Side-chain variants of a minibinder against a Bacillales abortive phage infection protein

The starting design is a 94-residue minibinder that meets its target, an abortive phage infection protein from Bacillales, with two helices and the loop between them. All structures and effects on binding described here come from computation rather than experiment.

Target sequence: MEQNEMLNGIEQLKNGEITQILIKKEDFLNFRQIIVNREDFKHFRGIAQHGGDVIYTYIEEARS

Starting binder sequence: SINWKEVTVSIPEAYIAAVKAAVEASRILGGPFEVEQALEALDILEKKKGGVKIEIFRDEVSGKYLVIILEKYPSGRVRVRSAIVDEETAKRLQ

A model of the two together, with the target as the first chain:
Amino acid sequence: MEQNEMLNGIEQLKNGEITQILIKKEDFLNFRQIIVNREDFKHFRGIAQHGGDVIYTYIEEARS
Amino acid sequence: SINWKEVTVSIPEAYIAAVKAAVEASRILGGPFEVEQALEALDILEKKKGGVKIEIFRDEVSGKYLVIILEKYPSGRVRVRSAIVDEETAKRLQ
Repeated sequence: MEQNEMLNGIEQLKNGEITQILIKKEDFLNFRQIIVNREDFKHFRGIAQHGGDVIYTYIEEARS
Repeated sequence: SINWKEVTVSIPEAYIAAVKAAVEASRILGGPFEVEQALEALDILEKKKGGVKIEIFRDEVSGKYLVIILEKYPSGRVRVRSAIVDEETAKRLQ
């Protein structure tokens, strides 16, 4: 997954256009590096999936 | 008597190992596991010369716990240990 695809998916999660995005294990470090640097990082919730993939969702209340 | 799974790896691989521990726990126990708690602990350890973080997650389906222990050595390598434990053991580790 290219960086601009990741950026588009992040905005779609934030604006509610999509409810989740599947991040494959080979893309995980790159994707997380993008979101960890955002002001709204604590709104992203990552859930472990079978096979080593992570599903990210955008939650209305920030994680503590 | 805890059956620890363990690797000692570089920082990027430690993030992957923590995710793999949560994936394996989800496969075994059936419930979902949030990953950012352990990954944020690694963010903290990455900034330090060394240290230990213990992250404990309850699986609502089974009532069991995933424990991930992250230990950073002065070399910069991280030992990632994980186990599925019962509530009594999880309380002792907190």

On the binder's first helix, Y15 and I16 rest against target L29, V19 against target F28, and V23 against target Q49, H50 and G52. The loop and the start of the second helix run along a target strand, with backbone hydrogen bonds from binder F33 to target A48 and from binder V35 to target G46. Between them, binder E34 lies against target R45 and I47 and forms a salt bridge with the arginine.

The second helix presents an acidic face to basic target residues. Binder E36 and D43 both pair with target R32, and binder E40 pairs with target K42 and R63. Among these charges, binder L39 sits against target F28 and R32. Each variant below is compared with the parent, meaning the best design so far, which at first is the starting design.

Swapping A to W at position 22, in the first helix, gives a far poorer predicted binder. The alanine only grazes target A48, and the tryptophan does no more despite its much greater size. The indole may be hard to accommodate near the target strand, but the contacts themselves do not explain so large a loss.

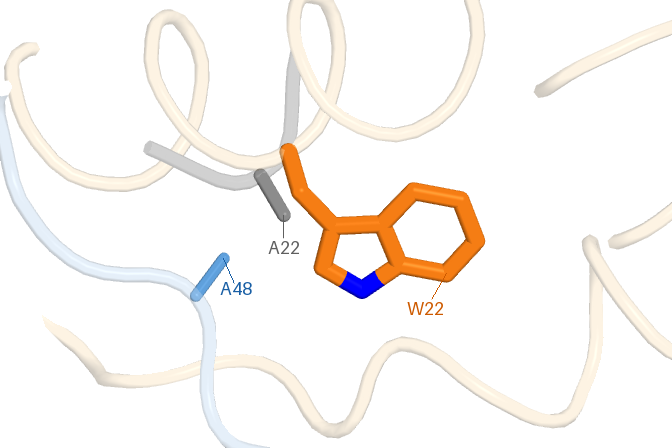
A to W at binder position 22 beside target A48, with the old side chain in gray, the new one in orange and the target in blue. Here and below, any dashes link polar atoms that lie close in one sampled model; a bond that most other predictions lack is treated as absent in the text.

With Y to V at position 15, the modelled interaction gets weaker. The tyrosine lies against target L29, while the valine touches both L29 and F28, so an additional hydrophobic neighbour does not ensure a gain. One possible cost is that valine, which branches at its beta carbon, is a poor fit for a helix. The parent keeps Y15.

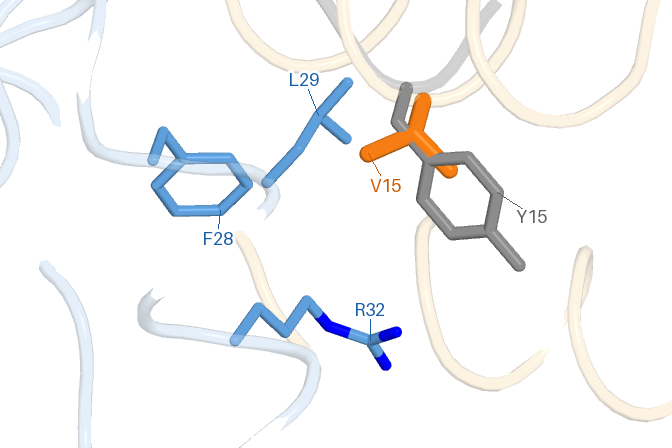
Y to V at binder position 15, with target F28, L29 and R32.

In the loop, P to I at position 32 is predicted to be damaging. Isoleucine settles against target I47, which the proline scarcely reaches, and binder V19 gains contact with target G52 and V54. However, binder I16 loses target L29, binder E34 loses target I47, and binder K20 comes near the like charge of target K25. These scattered changes suggest a shift in how the binder sits, at a cost that outweighs the local gain.

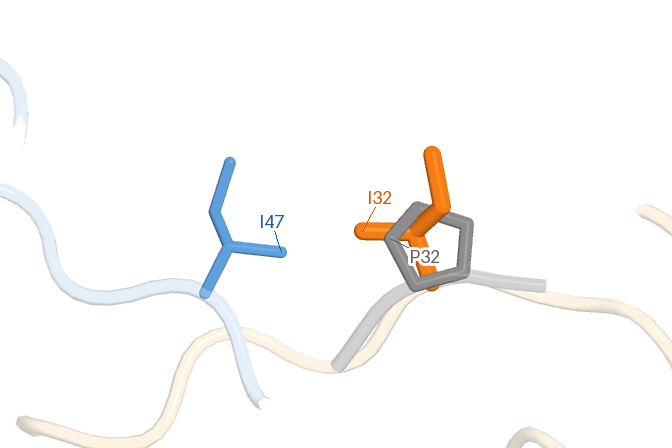
P to I at binder position 32, next to target I47.

The swap of E to Q at position 36 is predicted to be severely damaging. In the parent, this second-helix glutamate forms a salt bridge with target R32, hydrogen bonds to target Y56, and lies against target R32, F41 and R63. With glutamine, the binder cannot be placed reliably on the target. Because glutamine is almost the same size and shape, the likely requirement is the carboxylate itself, with its negative charge and two hydrogen-bond acceptors.

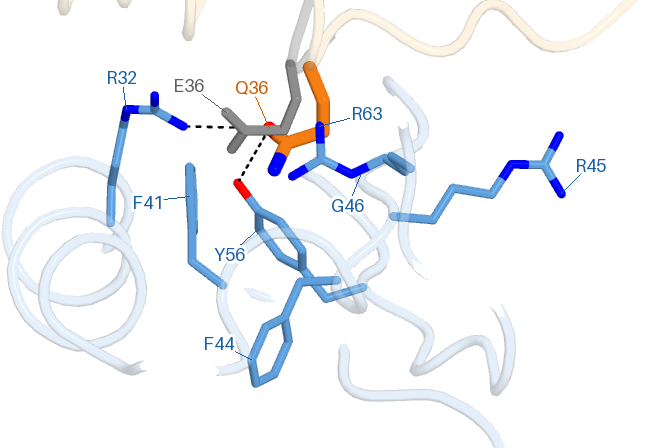
E to Q at binder position 36, among target residues including R32, F41, Y56 and R63.

A far poorer predicted binder also results from L to R at position 39. The leucine provides a nonpolar surface for target F28 and R32, and no dependable model of the complex emerges for the variant. Arginine would plausibly spoil the hydrophobic contact with F28 while placing a positive charge beside R32, which the binder otherwise engages with two acids.

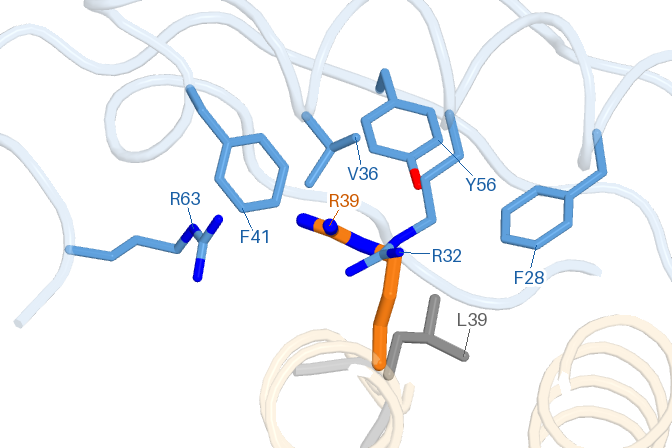
L to R at binder position 39, overlaid on the parent's pose, with target residues including F28, R32 and F41.

When the loop takes E to L at position 34, the modelled interaction gets much weaker. The glutamate both leans on target R45 and I47 and pairs with the charge of R45. Leucine could in principle supply the nonpolar part of that contact, yet the variant's binding arrangement is uncertain, which points to the salt bridge as an important part of the glutamate's role.

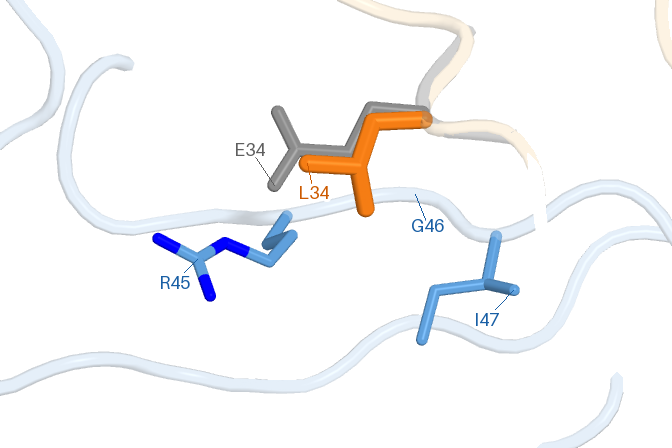
E to L at binder position 34, with target R45, G46 and I47.

E to A at position 34 is likewise predicted to be highly damaging. Alanine removes the charge and most of the side chain that meets target R45 and I47, and again the complex has no trustworthy geometry. Since small and large nonpolar residues both fare badly, loss of the glutamate is a more economical explanation than crowding by leucine.

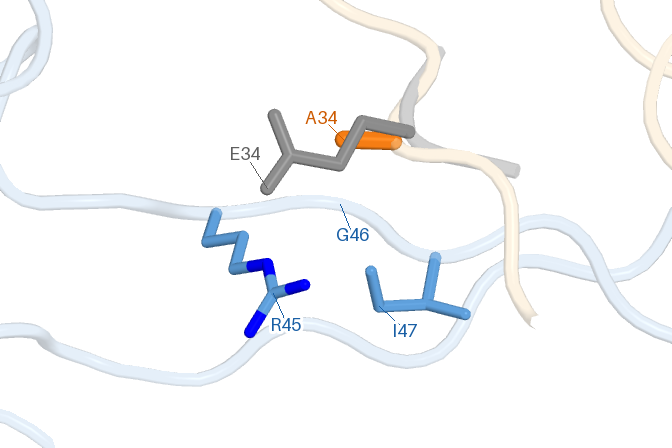
E to A at binder position 34, alongside target R45, G46 and I47.

Changing E to Y at position 36 makes the modelled interaction far weaker. Tyrosine can form hydrogen bonds and offers a ring that might meet target F41, but it cannot replace the salt bridge to target R32. Its actual contacts cannot be read because the binder's placement is unreliable. Together with the glutamine variant, this suggests that hydrogen-bonding ability without charge is insufficient here.

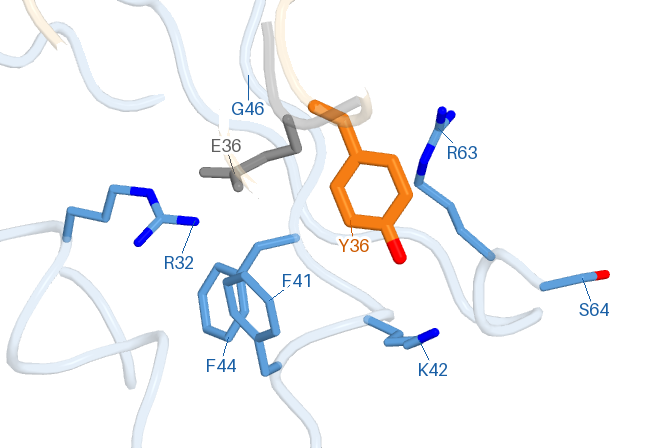
E to Y at binder position 36, with target residues including R32, F41, K42 and R63.

One helical turn along, E to V at position 40 yields a poorer predicted binder. Valine preserves the glutamate's contact with target F41 but gives up the salt bridges to target K42 and R63. The nonpolar contact alone appears unable to make up for those charge pairs.

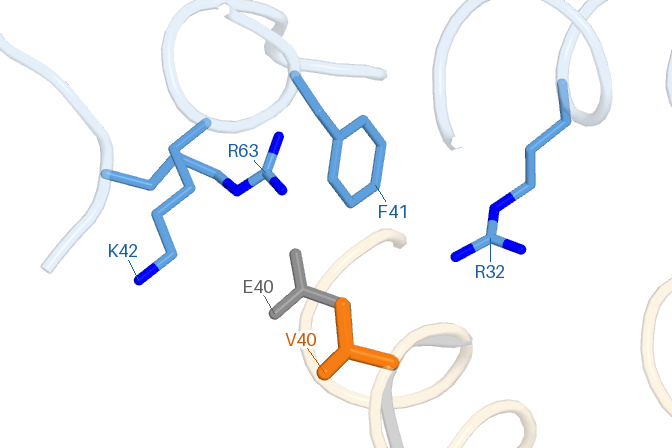
E to V at binder position 40, with target R32, F41, K42 and R63.

The variant with E to Y at position 40 is a much poorer predicted binder. The tyrosine only brushes target R32, retaining neither the salt bridges nor the contact with target F41. Elsewhere, binder E34 loses its salt bridge to target R45 and gains a hydrogen bond to the backbone of target G46, while binder V19 picks up target G52. The bulky ring may disturb the fit beyond its own site, which would explain why it costs more than valine.

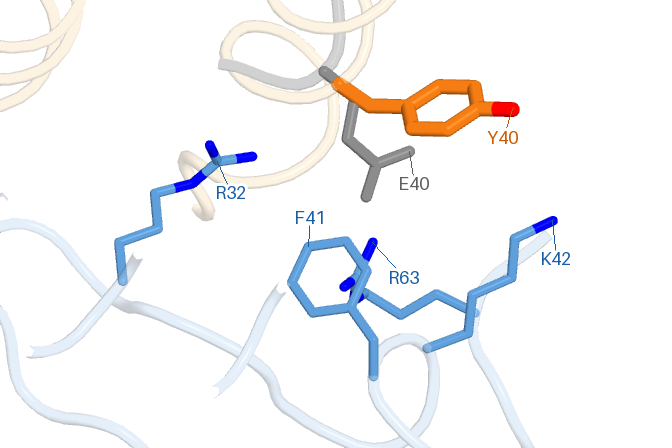
E to Y at binder position 40, shown with target R32, F41, K42 and R63.

Swapping L to W at position 39 is predicted to be very damaging. The leucine's fit against target F28 and R32 gives way to a complex that cannot be modelled with confidence. Tryptophan is largely hydrophobic, so that property alone is evidently not enough. Both it and arginine are larger than leucine, consistent with limited room at this site.

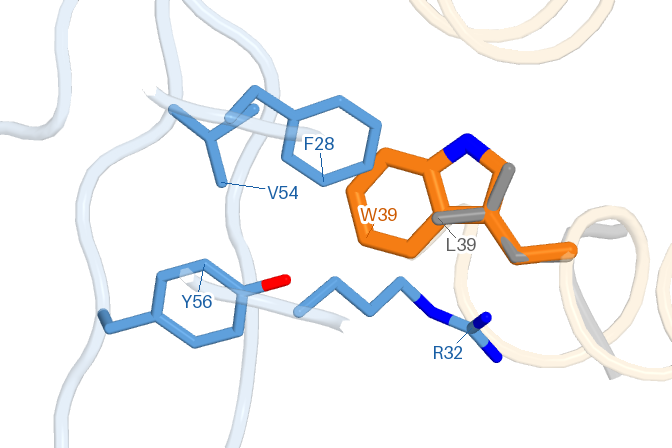
L to W at binder position 39, with target F28, R32, V54 and Y56.

The modelled interaction gets weaker with E to S at position 40. The short serine makes only glancing contact with target R32, F41 and R63, and both salt bridges disappear, although binder V19 gains target V54. A small polar residue thus seems no more able than valine to stand in for an acid that reaches target K42 and R63.

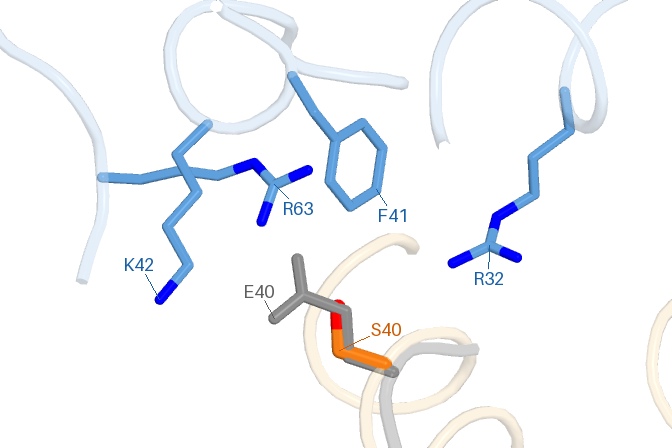
E to S at binder position 40, near target R32, F41, K42 and R63.

At the start of the second helix, V to L at position 35 produces a far poorer predicted binder. Leucine keeps the backbone hydrogen bond to target G46 and the contacts with target G46 and A48, and it adds target V54. These contacts do not account for the result. The longer side chain may be awkward where the two backbones approach so closely.

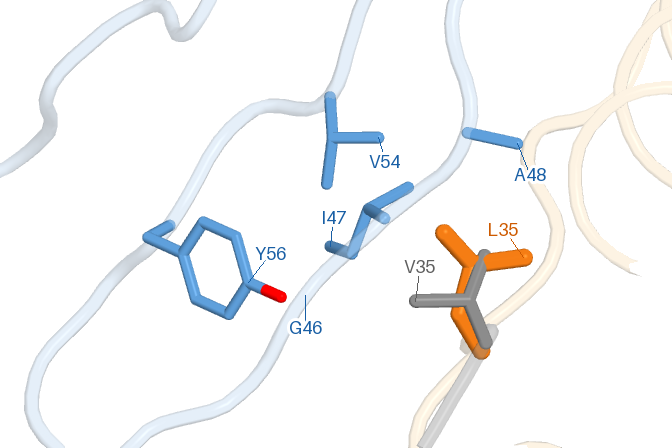
V to L at binder position 35, with target residues including G46, A48 and V54.

The charge reversal E to K at position 40 is predicted to be strongly damaging. Where glutamate pairs with target K42 and R63, lysine would be expected to repel them, and the variant has no well-defined bound position. All four replacements at this site remove the negative charge and all lose ground, which argues for keeping the acid. The parent is still the starting design.

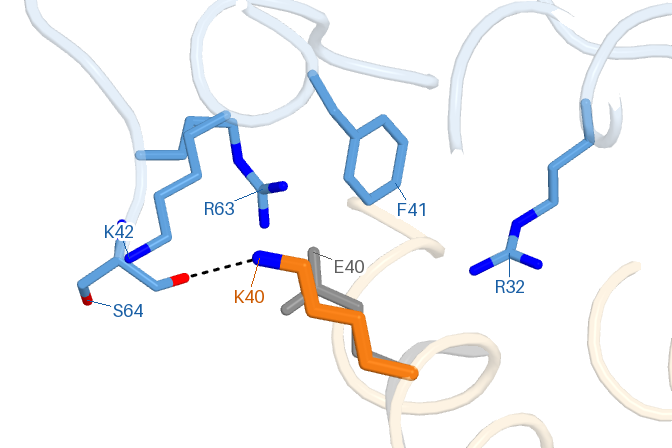
E to K at binder position 40, with target residues including F41, K42 and R63.

The opposite reversal on the first helix, K to E at position 20, is predicted to be tolerated, with essentially no change. The lysine has no persistent target contact, whereas the glutamate forms a salt bridge with target K25. A pair at the edge of an interface may gain little over interacting with water, which could explain why this one brings no clear benefit. The swap is not carried forward.

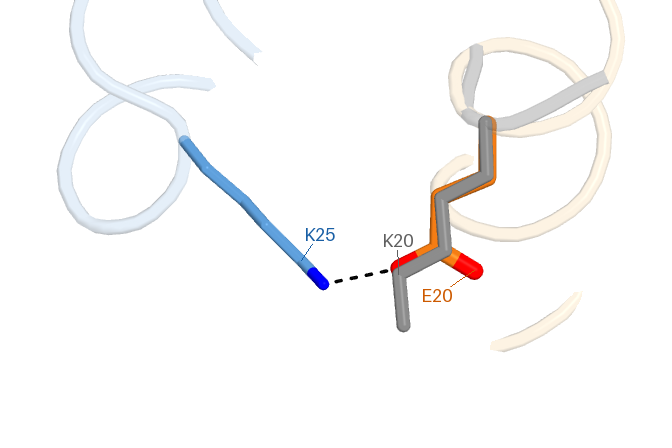
K to E at binder position 20, with target K25.

With Y to Q at position 15, the modelled interaction gets stronger. Glutamine rests against target L29 just as tyrosine does, so the contacts offer no direct explanation. It is unbranched near the backbone and generally suits a helix better than tyrosine or valine, and it may touch L29 with its methylene groups while leaving its amide in water. That reading also fits the loss seen with valine. This variant becomes the parent.

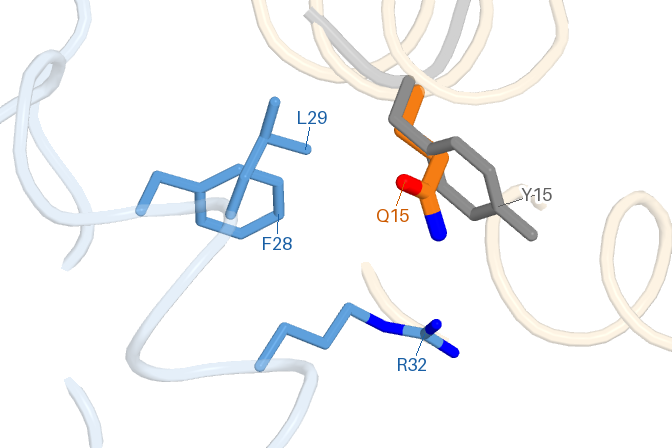
Y to Q at binder position 15, with target F28, L29 and R32.

On the parent carrying Q15, A to M at position 22 leaves predicted binding about the same. Methionine, like alanine, makes only marginal contact with target A48. Binder V35 gains target V54, while binder V23 loses the contact it has with target A48 in this parent and binder E36 lies less closely against target R32. A flexible chain may find room where the rigid tryptophan could not, but it adds no evident value, and A22 is retained.

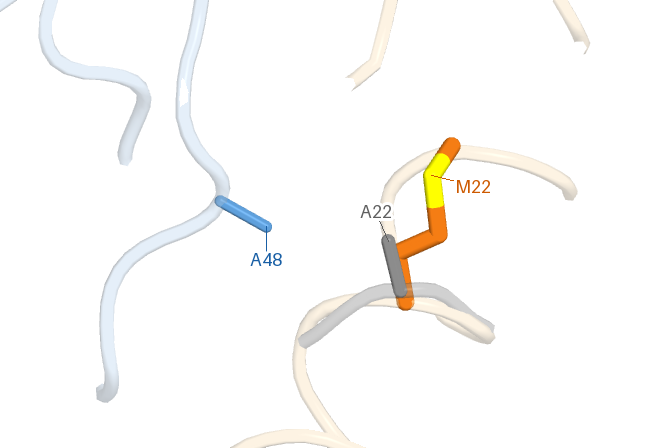
A to M at binder position 22, beside target A48.

The swap of V to G at position 23 is predicted to be advantageous. The parent's valine sits against target A48, Q49, H50 and G52, whereas glycine only skims the first three. Meanwhile, binder V19 gains target G52 and V54, and binder V35 also gains V54. On the second helix, E36 loses its close fit against target R32 and its hydrogen bond to target Y56, and E40 its close fit against target K42, but their salt bridges persist. Removing the side chain may let the neighbouring valines settle against the target strands, enough to offset glycine's usual cost in a helix. The new parent carries both Q15 and G23.

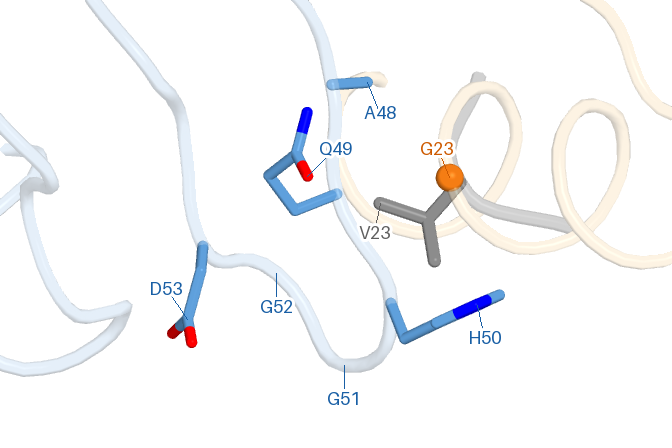
V to G at binder position 23, with the target stretch from A48 to D53.

P to F at position 32 is predicted to be tolerated, performing about as well as the parent. The phenyl ring lies against target I47, which proline hardly touches, and no other contacts change. Isoleucine made the same contact on an earlier parent, so neither variant suggests that covering I47 from this position is useful in itself. The proline stays.

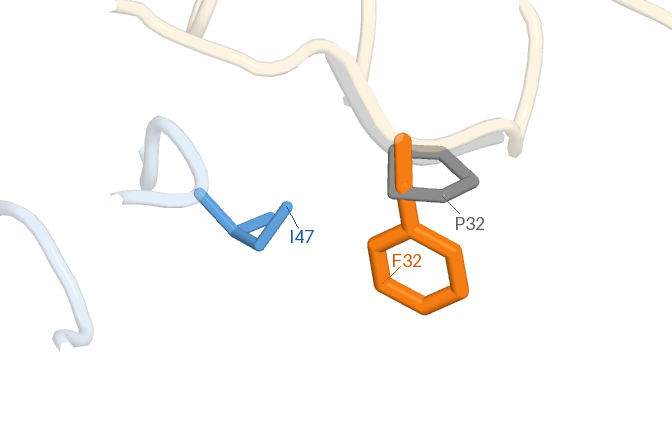
P to F at binder position 32, next to target I47.

The best design overall carries two swaps, Y to Q at position 15 and V to G at position 23. It is a far better predicted binder than the starting design, and its interface is modelled with confidence. The original backbone hydrogen bonds and salt bridges remain, binder V19 and V35 both reach target V54, and binder R27 lies against target H50.

Final binder sequence: SINWKEVTVSIPEAQIAAVKAAGEASRILGGPFEVEQALEALDILEKKKGGVKIEIFRDEVSGKYLVIILEKYPSGRVRVRSAIVDEETAKRLQ

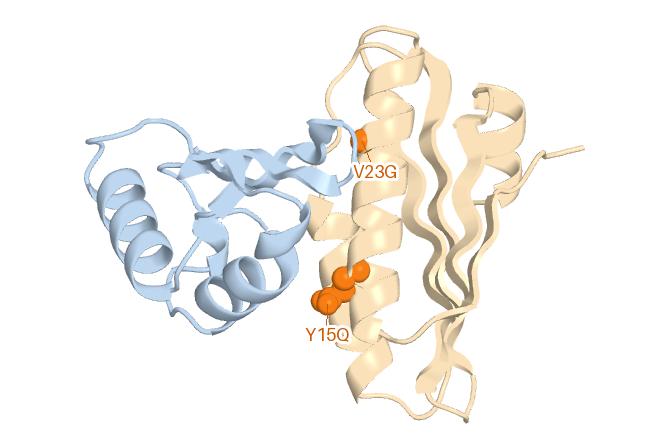
The final complex, with the target in pale blue, the binder in pale orange and the changed positions 15 and 23 as orange spheres.

For this target, the predictions favor a binder that pairs its backbone with target G46 and A48 and meets the surrounding basic residues with acids. Glutamate is preferred at binder position 34 for target R45, at 36 for target R32, and at 40 for target K42 and R63. Every neutral or positive replacement tried at these sites weakens predicted binding. Binder D43 also pairs with R32, although no variant tests it. The nonpolar contacts favor modest size, with valine at binder position 35 against the target strands and leucine at 39 against target F28 and R32, and the larger residues tried at either are predicted to be very damaging. Binder I16 and V19, also untested, cover target L29 and F28.

On the first helix, the predictions favor glutamine over tyrosine or valine at position 15, glycine over valine at 23, and avoiding tryptophan at 22. They give no reward for an added salt bridge from position 20 or a larger hydrophobic residue at 32. The favored design keeps its acids and closely fitting aliphatic residues, and stays small where its first helix passes target A48 to G52.